Biochemist: The target is subunit IIB of a bacterial PTS mannose/fructose/sorbose transporter.

Target sequence: MEGITHIRIDDRLIHGQVATMWTNELGATRIMVINDEVANNDMQKSLLRMAAPPNVSTSIITRETAVKNISSGKYKGQKVFIVVKSPLDILYLLNNGLDIKEINVGNMSAKSNTEVIKTTISVTKEEKEAFKELIERGVEVTAIMTPGAPKVYLKDSL

Starting minibinder sequence: PTAAEYFEMAVDIYQEQAGLIPEMVRSDPGSLGQARRRFRRLQRQFRSLLRRVRAMGEREARRAAQ

Computed backbone of the complex, before any changes:
């Protein structure tokens, strides 16, 4: 996938200091939020653009548009930081032909139907199975909250 | 989300972003010019959001009156 430098799961998408730290560490020129609901909501898009670090471009697009644009090589020569809410979105991208080799898991908040598998990471049954499928298909899944922390592999918590 | 919920979200983001700006100057006093530009950009983004939240709230009020 030309131009894609990092793929992170964070259920707040672009959130404060964490977004800034990762953008700076990666030298990212673009943050790409992939989320169908947000991509079709002008208010939510504007909130995310305000939350984004200065001097970085933002793309807030559907999963279908992301597959089309990335597959066509549109981001060649860029440093794109992808953020999604869920491993279900990663499975969609993988199942639609994107060659995803590694992802990082940030915050996934507890909800009524979730299980805590690691500090700050709570998953539904469907999300847990999605992580297992990603790992079975050879995707490296790390859980690194901030840049520079030791690599921790999510497989050890499933 | 309602207009009230969007207002709360906008305020939360504004406060977080505004809080980062003094840290920037504390780390590098020579960055005061950059900090001022970032703050003004943040203020413009926030005002633009609040205009849209206000319009949403007025629409909600009209629907409730019907």
């Amino acid at each position: 996938m030309e131009g894609i430098t990092h793929i992170r799961i964070d259920d707040r998408l672009i959130h404060g200091q964490v977004a800034t730290m990762w953008t700076n560490e990666l030298g990212a020129t673009r943050i790409m939020v992939i989320n169908d609901e947000v991509a079709n909501n002008d208010m939510q898009k504007s909130l995310l653009r305000m939350a984004a670090p200065p001097n970085v471009s933002t793309s807030i697009i559907t999963r279908e548009t992301a597959v089309k644009n990335i597959s066509s090589g549109k981001y060649k020569g860029q440093k794109v930081f992808i953020v999604v809410k869920s491993p279900l979105d990663i499975l969609y991208l993988l199942n639609n032909g994107l060659d995803i080799k590694e992802i990082n898991v940030g915050n996934m908040s507890a909800k009524s139907n979730t299980e805590v598998i690691k500090t700050t990471i709570s998953v539904t049954k469907e999300e847990k199975e999605a992580f297992k499928e990603l790992i079975e298909r050879g995707v490296e899944v790390t859980a690194i909250m901030t840049p520079g922390a030791p690599k921790v592999y999510l497989k050890d918590s499933l | 989300p309602t207009a009230a919920e969007y207002f709360e979200m906008a305020v939360d983001i504004y406060q977080e972003q505004a809080g980062l700006i003094p840290e920037m100057v504390r780390s590098d006093p020579g960055s005061l010019g950059q900090a001022r530009r970032r703050f003004r950009r943040l203020q413009r983004q926030f005002r633009s959001l609040l205009r849209r939240v206000r319009a949403m709230g007025e629409r909600e009020a009209r629907r409730a009156a019907q």

Structural biologist: All structures and binding outcomes here are computed predictions, not experimental measurements.

Biochemist: With the starting design as the baseline, what does glutamine in place of the binder's Leu42 do?

Structural biologist: It is predicted to destabilize the complex greatly. Leu42, on the binder's second helix, rests against the target's Met50, whereas glutamine finds no lasting contact. The binder's Leu49 also loses touch with the target's Ser46. A polar amide is probably a poor substitute for leucine beside the greasy methionine side chain.

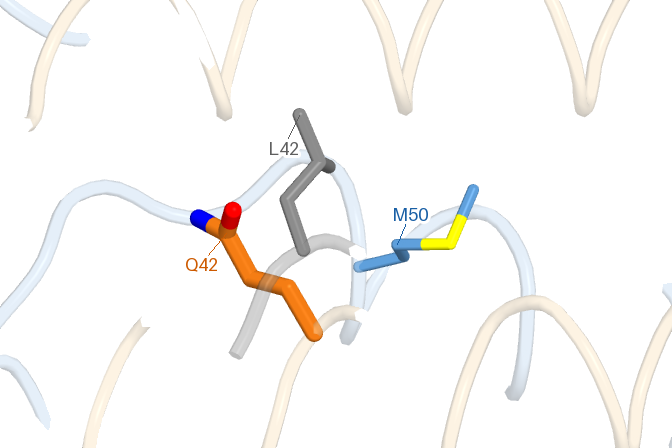
Glutamine (orange) in place of Leu42 (gray), with the target's Met50 (blue). Throughout, dashed lines are the polar contacts of just the one model drawn; some don't hold up in repeat predictions, and the text doesn't count them.

Biochemist: What about a variant combining tyrosine in place of Ala10, tyrosine in place of Arg38 and histidine in place of Arg52?

Structural biologist: Together they are predicted to destabilize the complex severely, and the binder can no longer be placed reliably. In the baseline, Ala10 on the first helix grazes the target's Leu47 and Met50. On the second helix, Arg38 lies against the target's Pro54, while Arg52 touches the target's Met43 and hydrogen-bonds to its Ser46. This variant alone cannot tell us which mutation does the harm.

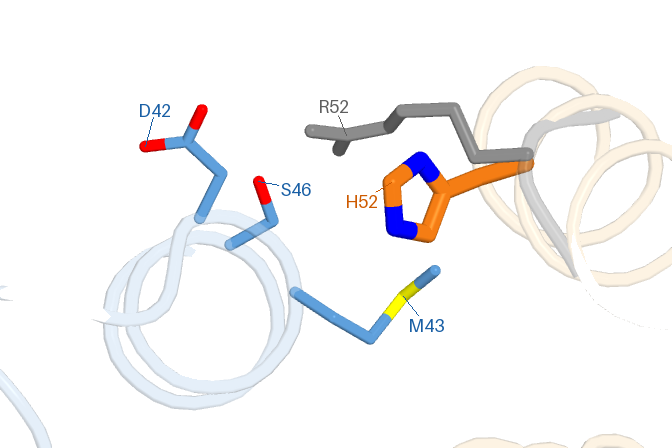
Histidine in place of Arg52, overlaid on the baseline pose, with the target's Asp42, Met43 and Ser46.

Biochemist: How does serine in place of Tyr6 fare?

Structural biologist: The prediction is a less stable complex. Tyr6, on the first helix, hydrogen-bonds to the target's Asn41 and spreads across its Met43, Gln44 and Leu47. Serine only brushes Met43 and Leu47, and seems too small to cover that surface. A new contact between the binder's Met56 and the target's Met43 does not make up the difference.

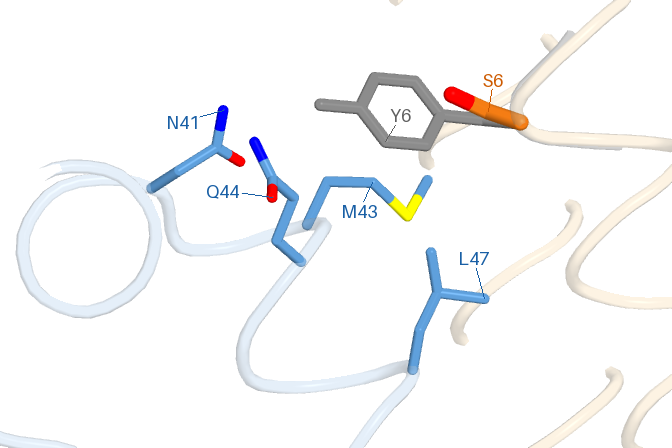
Serine in place of Tyr6, with the target's Asn41, Met43, Gln44 and Leu47.

Biochemist: And glutamine in place of Tyr6?

Structural biologist: That too is predicted to destabilize the complex. Glutamine reaches the target's Met43 and forms a hydrogen bond with its Gln44, but gives up Leu47 and the bond to Asn41. The new hydrogen bond apparently cannot replace the broad face of the ring.

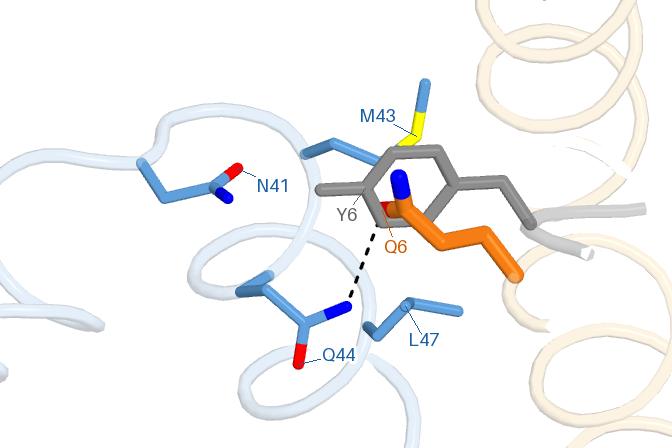
Glutamine in place of Tyr6, beside the target's Asn41, Met43, Gln44 and Leu47.

Biochemist: On the second helix, what happens with phenylalanine in place of Gln45?

Structural biologist: The complex is predicted to lose stability. Gln45 leans on the target's Met50, and phenylalanine extends that contact to Ser46 and Leu47. However, the binder's Leu49 loses the target's Ser46 and Met50, and the binder's Arg52 loses its hydrogen bond to Ser46. The ring appears to gain its contacts at its neighbors' expense.

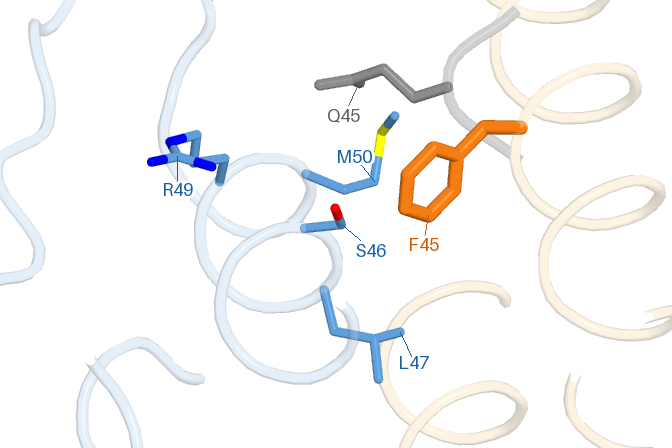
Phenylalanine in place of Gln45, with the target's Ser46, Leu47, Arg49 and Met50.

Biochemist: What does valine in place of Tyr6 give?

Structural biologist: It is predicted to destabilize the complex. Of the tyrosine's partners on the target, valine keeps only Met43, and the binder's Val53 loses its own contact with that methionine. Being hydrophobic is evidently not enough here, perhaps because a short, branched side chain cannot span the patch.

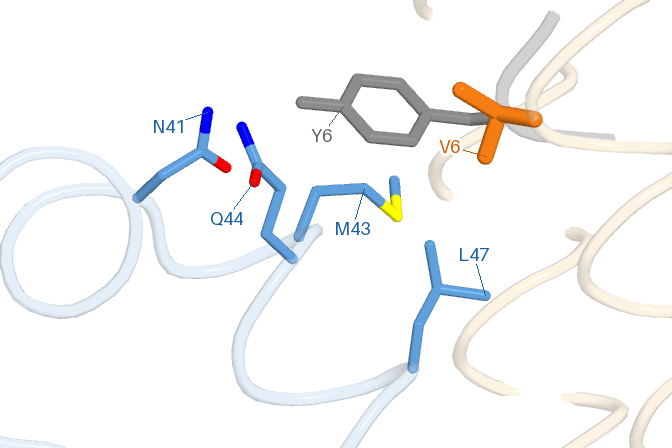
Valine in place of Tyr6, near the target's Asn41, Met43, Gln44 and Leu47.

Biochemist: How about methionine in place of Arg52?

Structural biologist: This mutation is predicted to stabilize the complex, and the variant becomes the baseline. Methionine keeps the contact with the target's Met43 and adds one with its Asp42. The arginine's hydrogen bond to the target's Ser46 disappears, as does the contact between that serine and the binder's Leu49. A flexible, nonpolar side chain may settle against Met43 more easily than a charged one, which is costly to pull away from water.

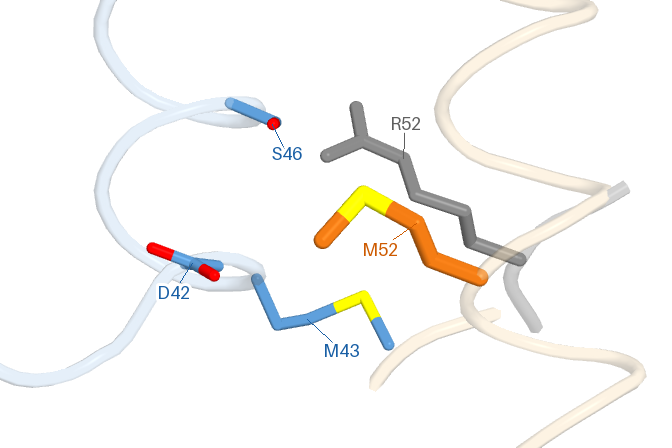
Methionine in place of Arg52, with the target's Asp42, Met43 and Ser46.

Biochemist: With Met52 in the binder, what does phenylalanine in place of Gln45 do?

Structural biologist: Here it is predicted to destabilize the complex greatly. The baseline's Gln45 still sits against the target's Met50, but the variant has no dependable bound arrangement from which to read contacts. Crowding by the ring is plausible, given how its neighbors lose contacts when the same mutation is made in the starting design.

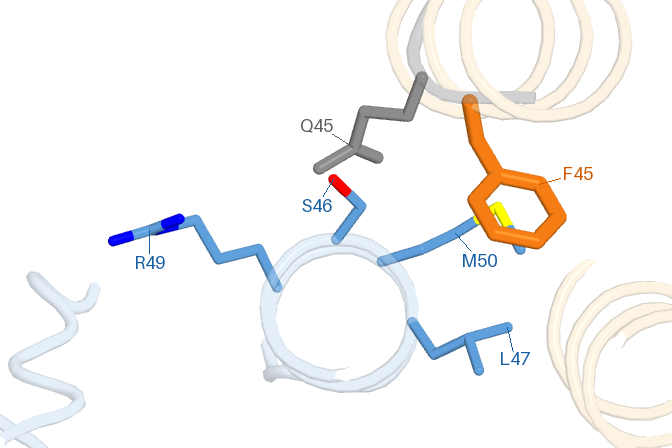
Phenylalanine in place of Gln45, overlaid on the baseline pose, with the target's Ser46, Leu47, Arg49 and Met50.

Biochemist: And tryptophan in place of Tyr6?

Structural biologist: A destabilized complex is predicted. In this baseline, Tyr6 covers the target's Met43, Gln44 and Leu47, and its hydrogen bond goes to Gln44. Tryptophan touches the same residues without that bond, while the binder's Leu49 regains the target's Ser46. The larger ring may fit less well, or hold its polar group in a less useful place.

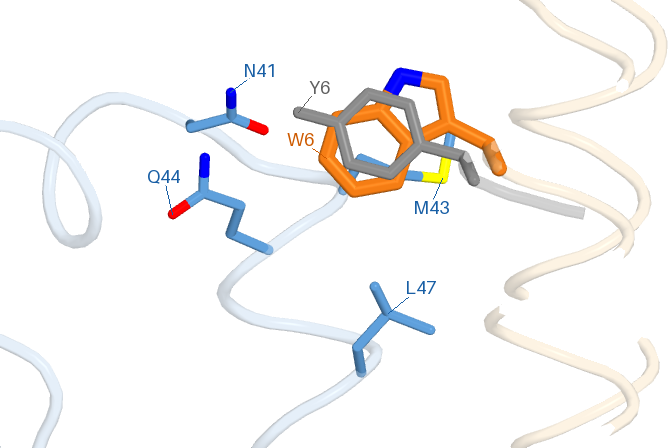
Tryptophan in place of Tyr6, with the target's Asn41, Met43, Gln44 and Leu47.

Biochemist: Suppose the first helix carries glutamine in place of Tyr6, phenylalanine in place of Gln17 and tyrosine in place of Glu23.

Structural biologist: That combination is predicted to destabilize the complex sharply, leaving the binder's position uncertain. It removes the Tyr6 ring and the Gln17 amide, which touches the target's Ala51 and hydrogen-bonds to its backbone. A phenylalanine side chain cannot make that bond. Glu23 has no consistent partner on the target. Glutamine at position 6 is unfavorable by itself in the starting design, but each mutation's share here is unknown.

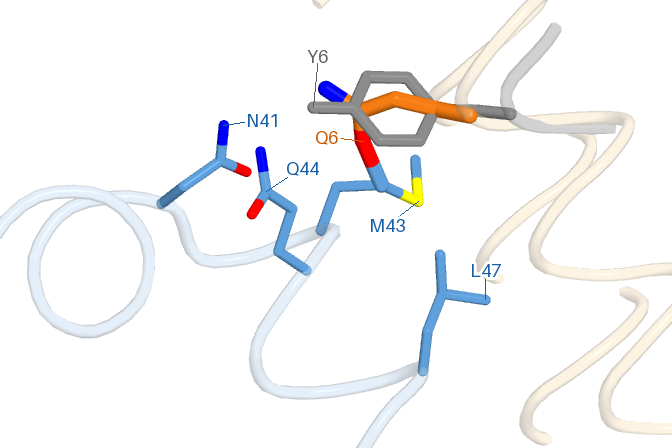
Glutamine in place of Tyr6 in the combined variant, with the target's Asn41, Met43, Gln44 and Leu47.

Biochemist: What comes of methionine in place of Ala10?

Structural biologist: A large destabilization is predicted, with no trustworthy placement of the binder. Ala10 only skims the target's Leu47 and Met50, which might suggest room to grow. More likely, its methyl group sits where the proteins come close together and a long side chain has nowhere to go.

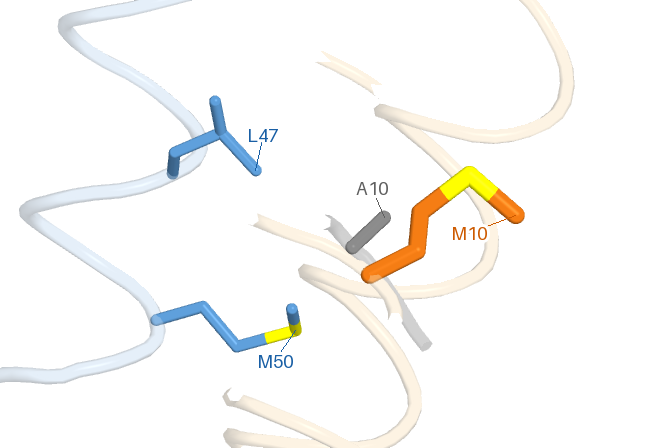
Methionine in place of Ala10, overlaid on the baseline pose, with the target's Leu47 and Met50.

Biochemist: And leucine in place of Ala10?

Structural biologist: Leucine is also predicted to destabilize the complex greatly, and its contacts cannot be assigned. Its chemistry should suit the target's Leu47 and Met50, so size is the likelier problem. That reading fits methionine too, as well as the combined variant with tyrosine at this position.

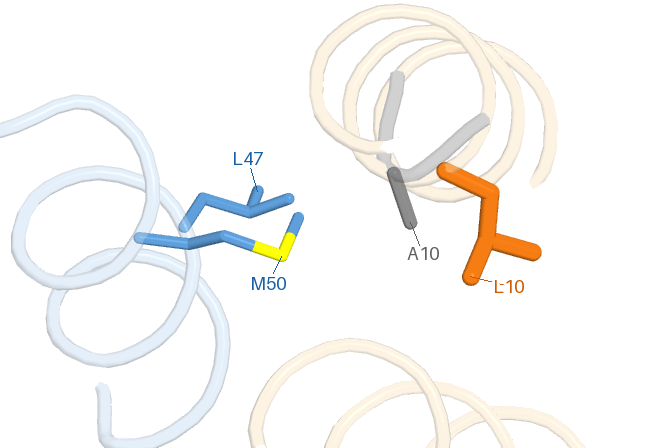
Leucine in place of Ala10, superimposed on the baseline pose, beside the target's Leu47 and Met50.

Biochemist: A turn further along that helix, what about isoleucine in place of Tyr14?

Structural biologist: It is predicted to make the complex less stable. Either side chain makes only glancing contact with the target's Met50. The differences lie elsewhere: the binder's Leu42 loses Met50, while its Leu49 picks up the target's Ser46. Tyr14 may therefore act indirectly, by helping to hold the second helix in position.

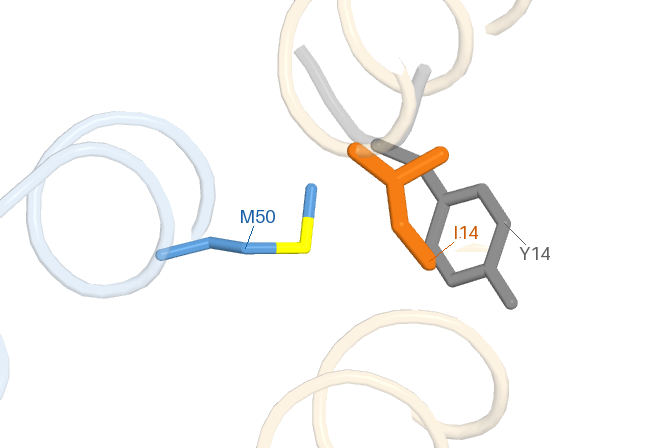
Isoleucine in place of Tyr14, with the target's Met50.

Biochemist: How does valine in place of Gln45 compare with the baseline?

Structural biologist: It is predicted to destabilize the complex markedly. Valine meets the target's Met50, as glutamine does, although the binder's Met52 loses the target's Asp42. Those contacts hardly explain so large an effect. Valine's low preference for helices, or the loss of the long polar side chain, could contribute.

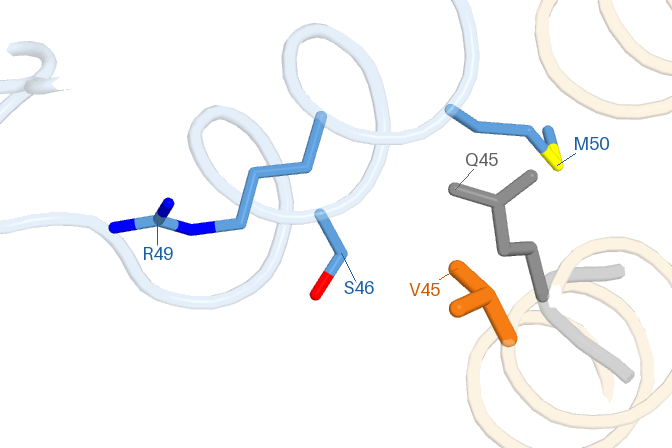
Valine in place of Gln45, with the target's Ser46, Arg49 and Met50.

Biochemist: What is the effect of arginine in place of Tyr6?

Structural biologist: Predicted stability falls. Arginine retains the target's Leu47 but loses its Met43 and Gln44, including the hydrogen bond. It has the length, yet a flexible, charged chain probably covers this largely nonpolar patch less well than a flat ring.

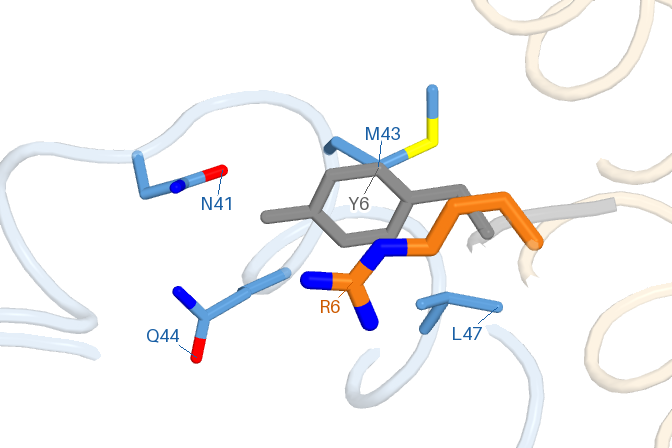
Arginine in place of Tyr6, beside the target's Asn41, Met43, Gln44 and Leu47.

Biochemist: And arginine in place of the binder's Leu49?

Structural biologist: That is predicted to destabilize the complex severely, and no convincing bound structure emerges. From the second helix, Leu49 nestles among the target's Met43, Leu47 and Met50. Arginine would presumably bury a charge in the middle of this hydrophobic surface, and the target's own Arg49 nearby might add repulsion.

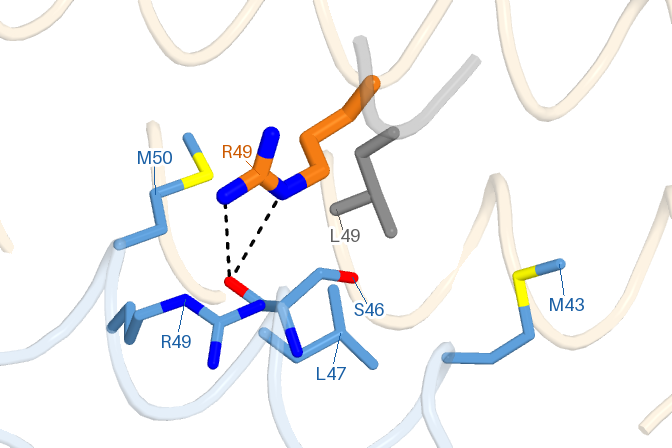
Arginine in place of the binder's Leu49, with the target's Met43, Ser46, Leu47, Arg49 and Met50.

Biochemist: What about tryptophan in place of Ile13?

Structural biologist: The complex is predicted to be far less stable, with the binder's placement unresolved. Ile13, on the first helix, fits against the target's Leu47, Met50 and Ala51. Tryptophan is hydrophobic as well, but its rigid double ring is probably too bulky for the space that isoleucine fills.

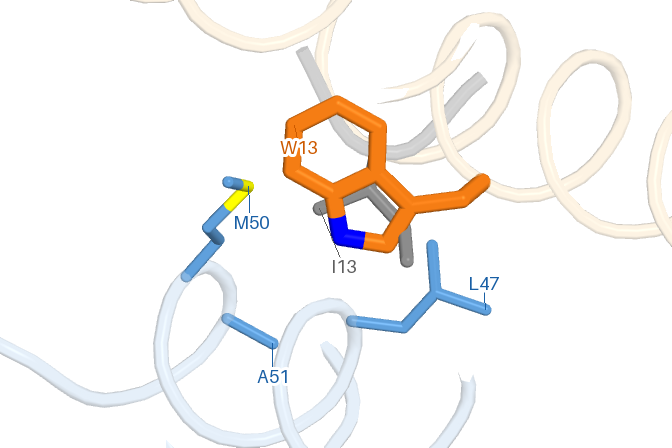
Tryptophan in place of Ile13, with the target's Leu47, Met50 and Ala51.

Biochemist: How does isoleucine in place of the binder's Leu49 fare?

Structural biologist: It is predicted to stabilize the complex, and it joins Met52 in the baseline. Isoleucine keeps the target's Leu47 and Met50 and trades its Met43 for Ser46, while the binder's Met9 loses contact with Leu47. The contacts alone do not explain the gain. With size and hydrophobicity unchanged, branching closer to the backbone may simply match the target's helix better.

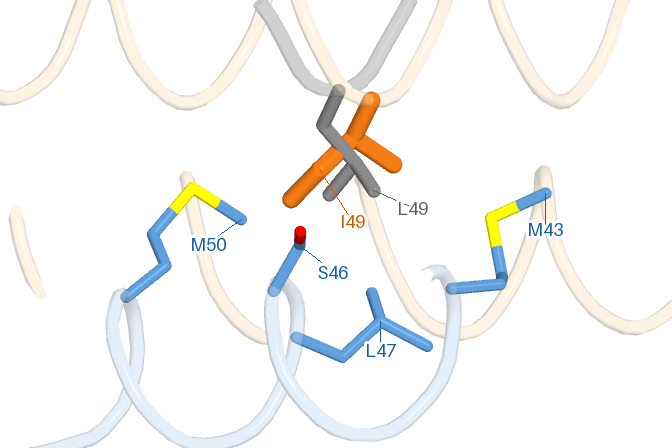
Isoleucine in place of Leu49, with the target's Met43, Ser46, Leu47 and Met50.

Biochemist: What happens with alanine in place of Pro22, glycine in place of Ala35 and tyrosine in place of Arg38?

Structural biologist: Together they are predicted to stabilize the complex, and all are kept. Binder positions 22, on the first helix, and 35, on the second, have no persistent target contact before or after. Tyr38 lies against the target's Pro54, as arginine does in the baseline. The binder's Arg41 now touches Pro54 and hydrogen-bonds to its backbone, and the binder's Gln45 bonds to the backbone of the target's Arg49. Aromatic rings often pair well with proline, and the other mutations may adjust how the helices sit, but none can be credited individually.

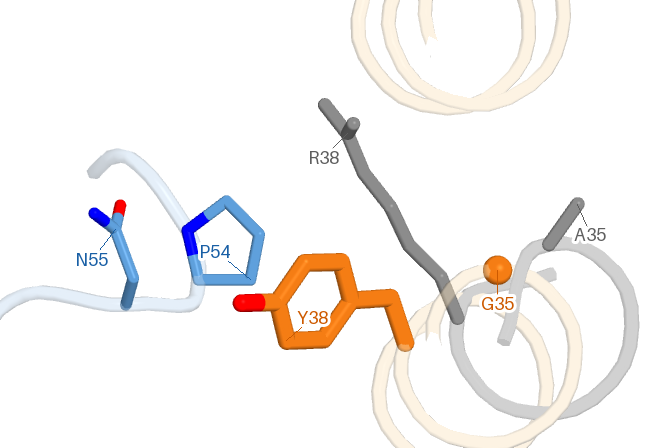
Tyrosine in place of Arg38 and glycine in place of Ala35, with the target's Pro54 and Asn55.

Biochemist: Which design comes out best overall?

Structural biologist: The one carrying Ala22, Gly35, Tyr38, Ile49 and Met52. It is predicted to form a much more stable complex than the starting design, and its interface is modelled with confidence.

Its sequence is: PTAAEYFEMAVDIYQEQAGLIAEMVRSDPGSLGQGRRYFRRLQRQFRSILRMVRAMGEREARRAAQ

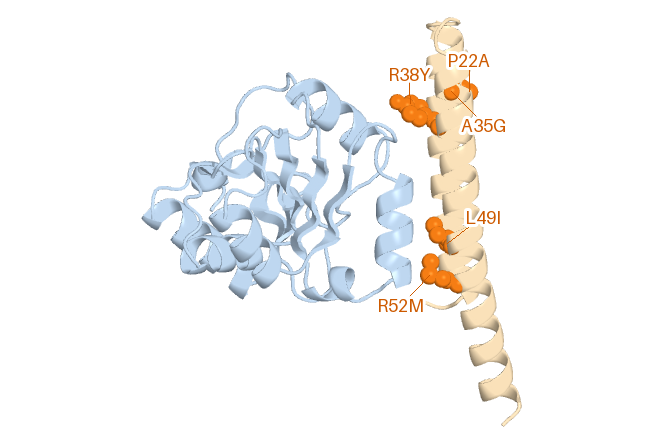
The whole final complex, with the target in pale blue, the binder in pale orange and side chains that differ from the start as orange spheres.

Biochemist: So what does this target want from a binder?

Structural biologist: The predictions favor a closely fitted nonpolar surface over the target's Met43, Leu47, Met50 and Ala51. The binder supplies it with Ile13, Leu42, Phe46, Ile49, Met52 and Val53. Isoleucine is preferred to leucine at binder position 49, and methionine to arginine at 52. At position 6, tyrosine beats every replacement tried, probably through its shape, since the best design keeps its packing without its hydrogen bond.

Around that core, the favored design reaches the target's backbone with polar side chains: the binder's Glu16, Arg41 and Gln45 bond to the target's Gln17, Pro54 and Arg49, respectively. The binder's Gln17 rests on the target's Ala51, and its Tyr38 on the target's Pro54, though that tyrosine is supported only as part of a combination.

The predictions also favor keeping the binder's Ala10 small and retaining its Tyr14, however lightly they touch the target. They argue against tryptophan at binder position 13, polar glutamine at 42, charged arginine at 49, and phenylalanine or valine at 45. On this surface, how well a side chain fits alongside its neighbors seems to matter more than how much of the target it can reach.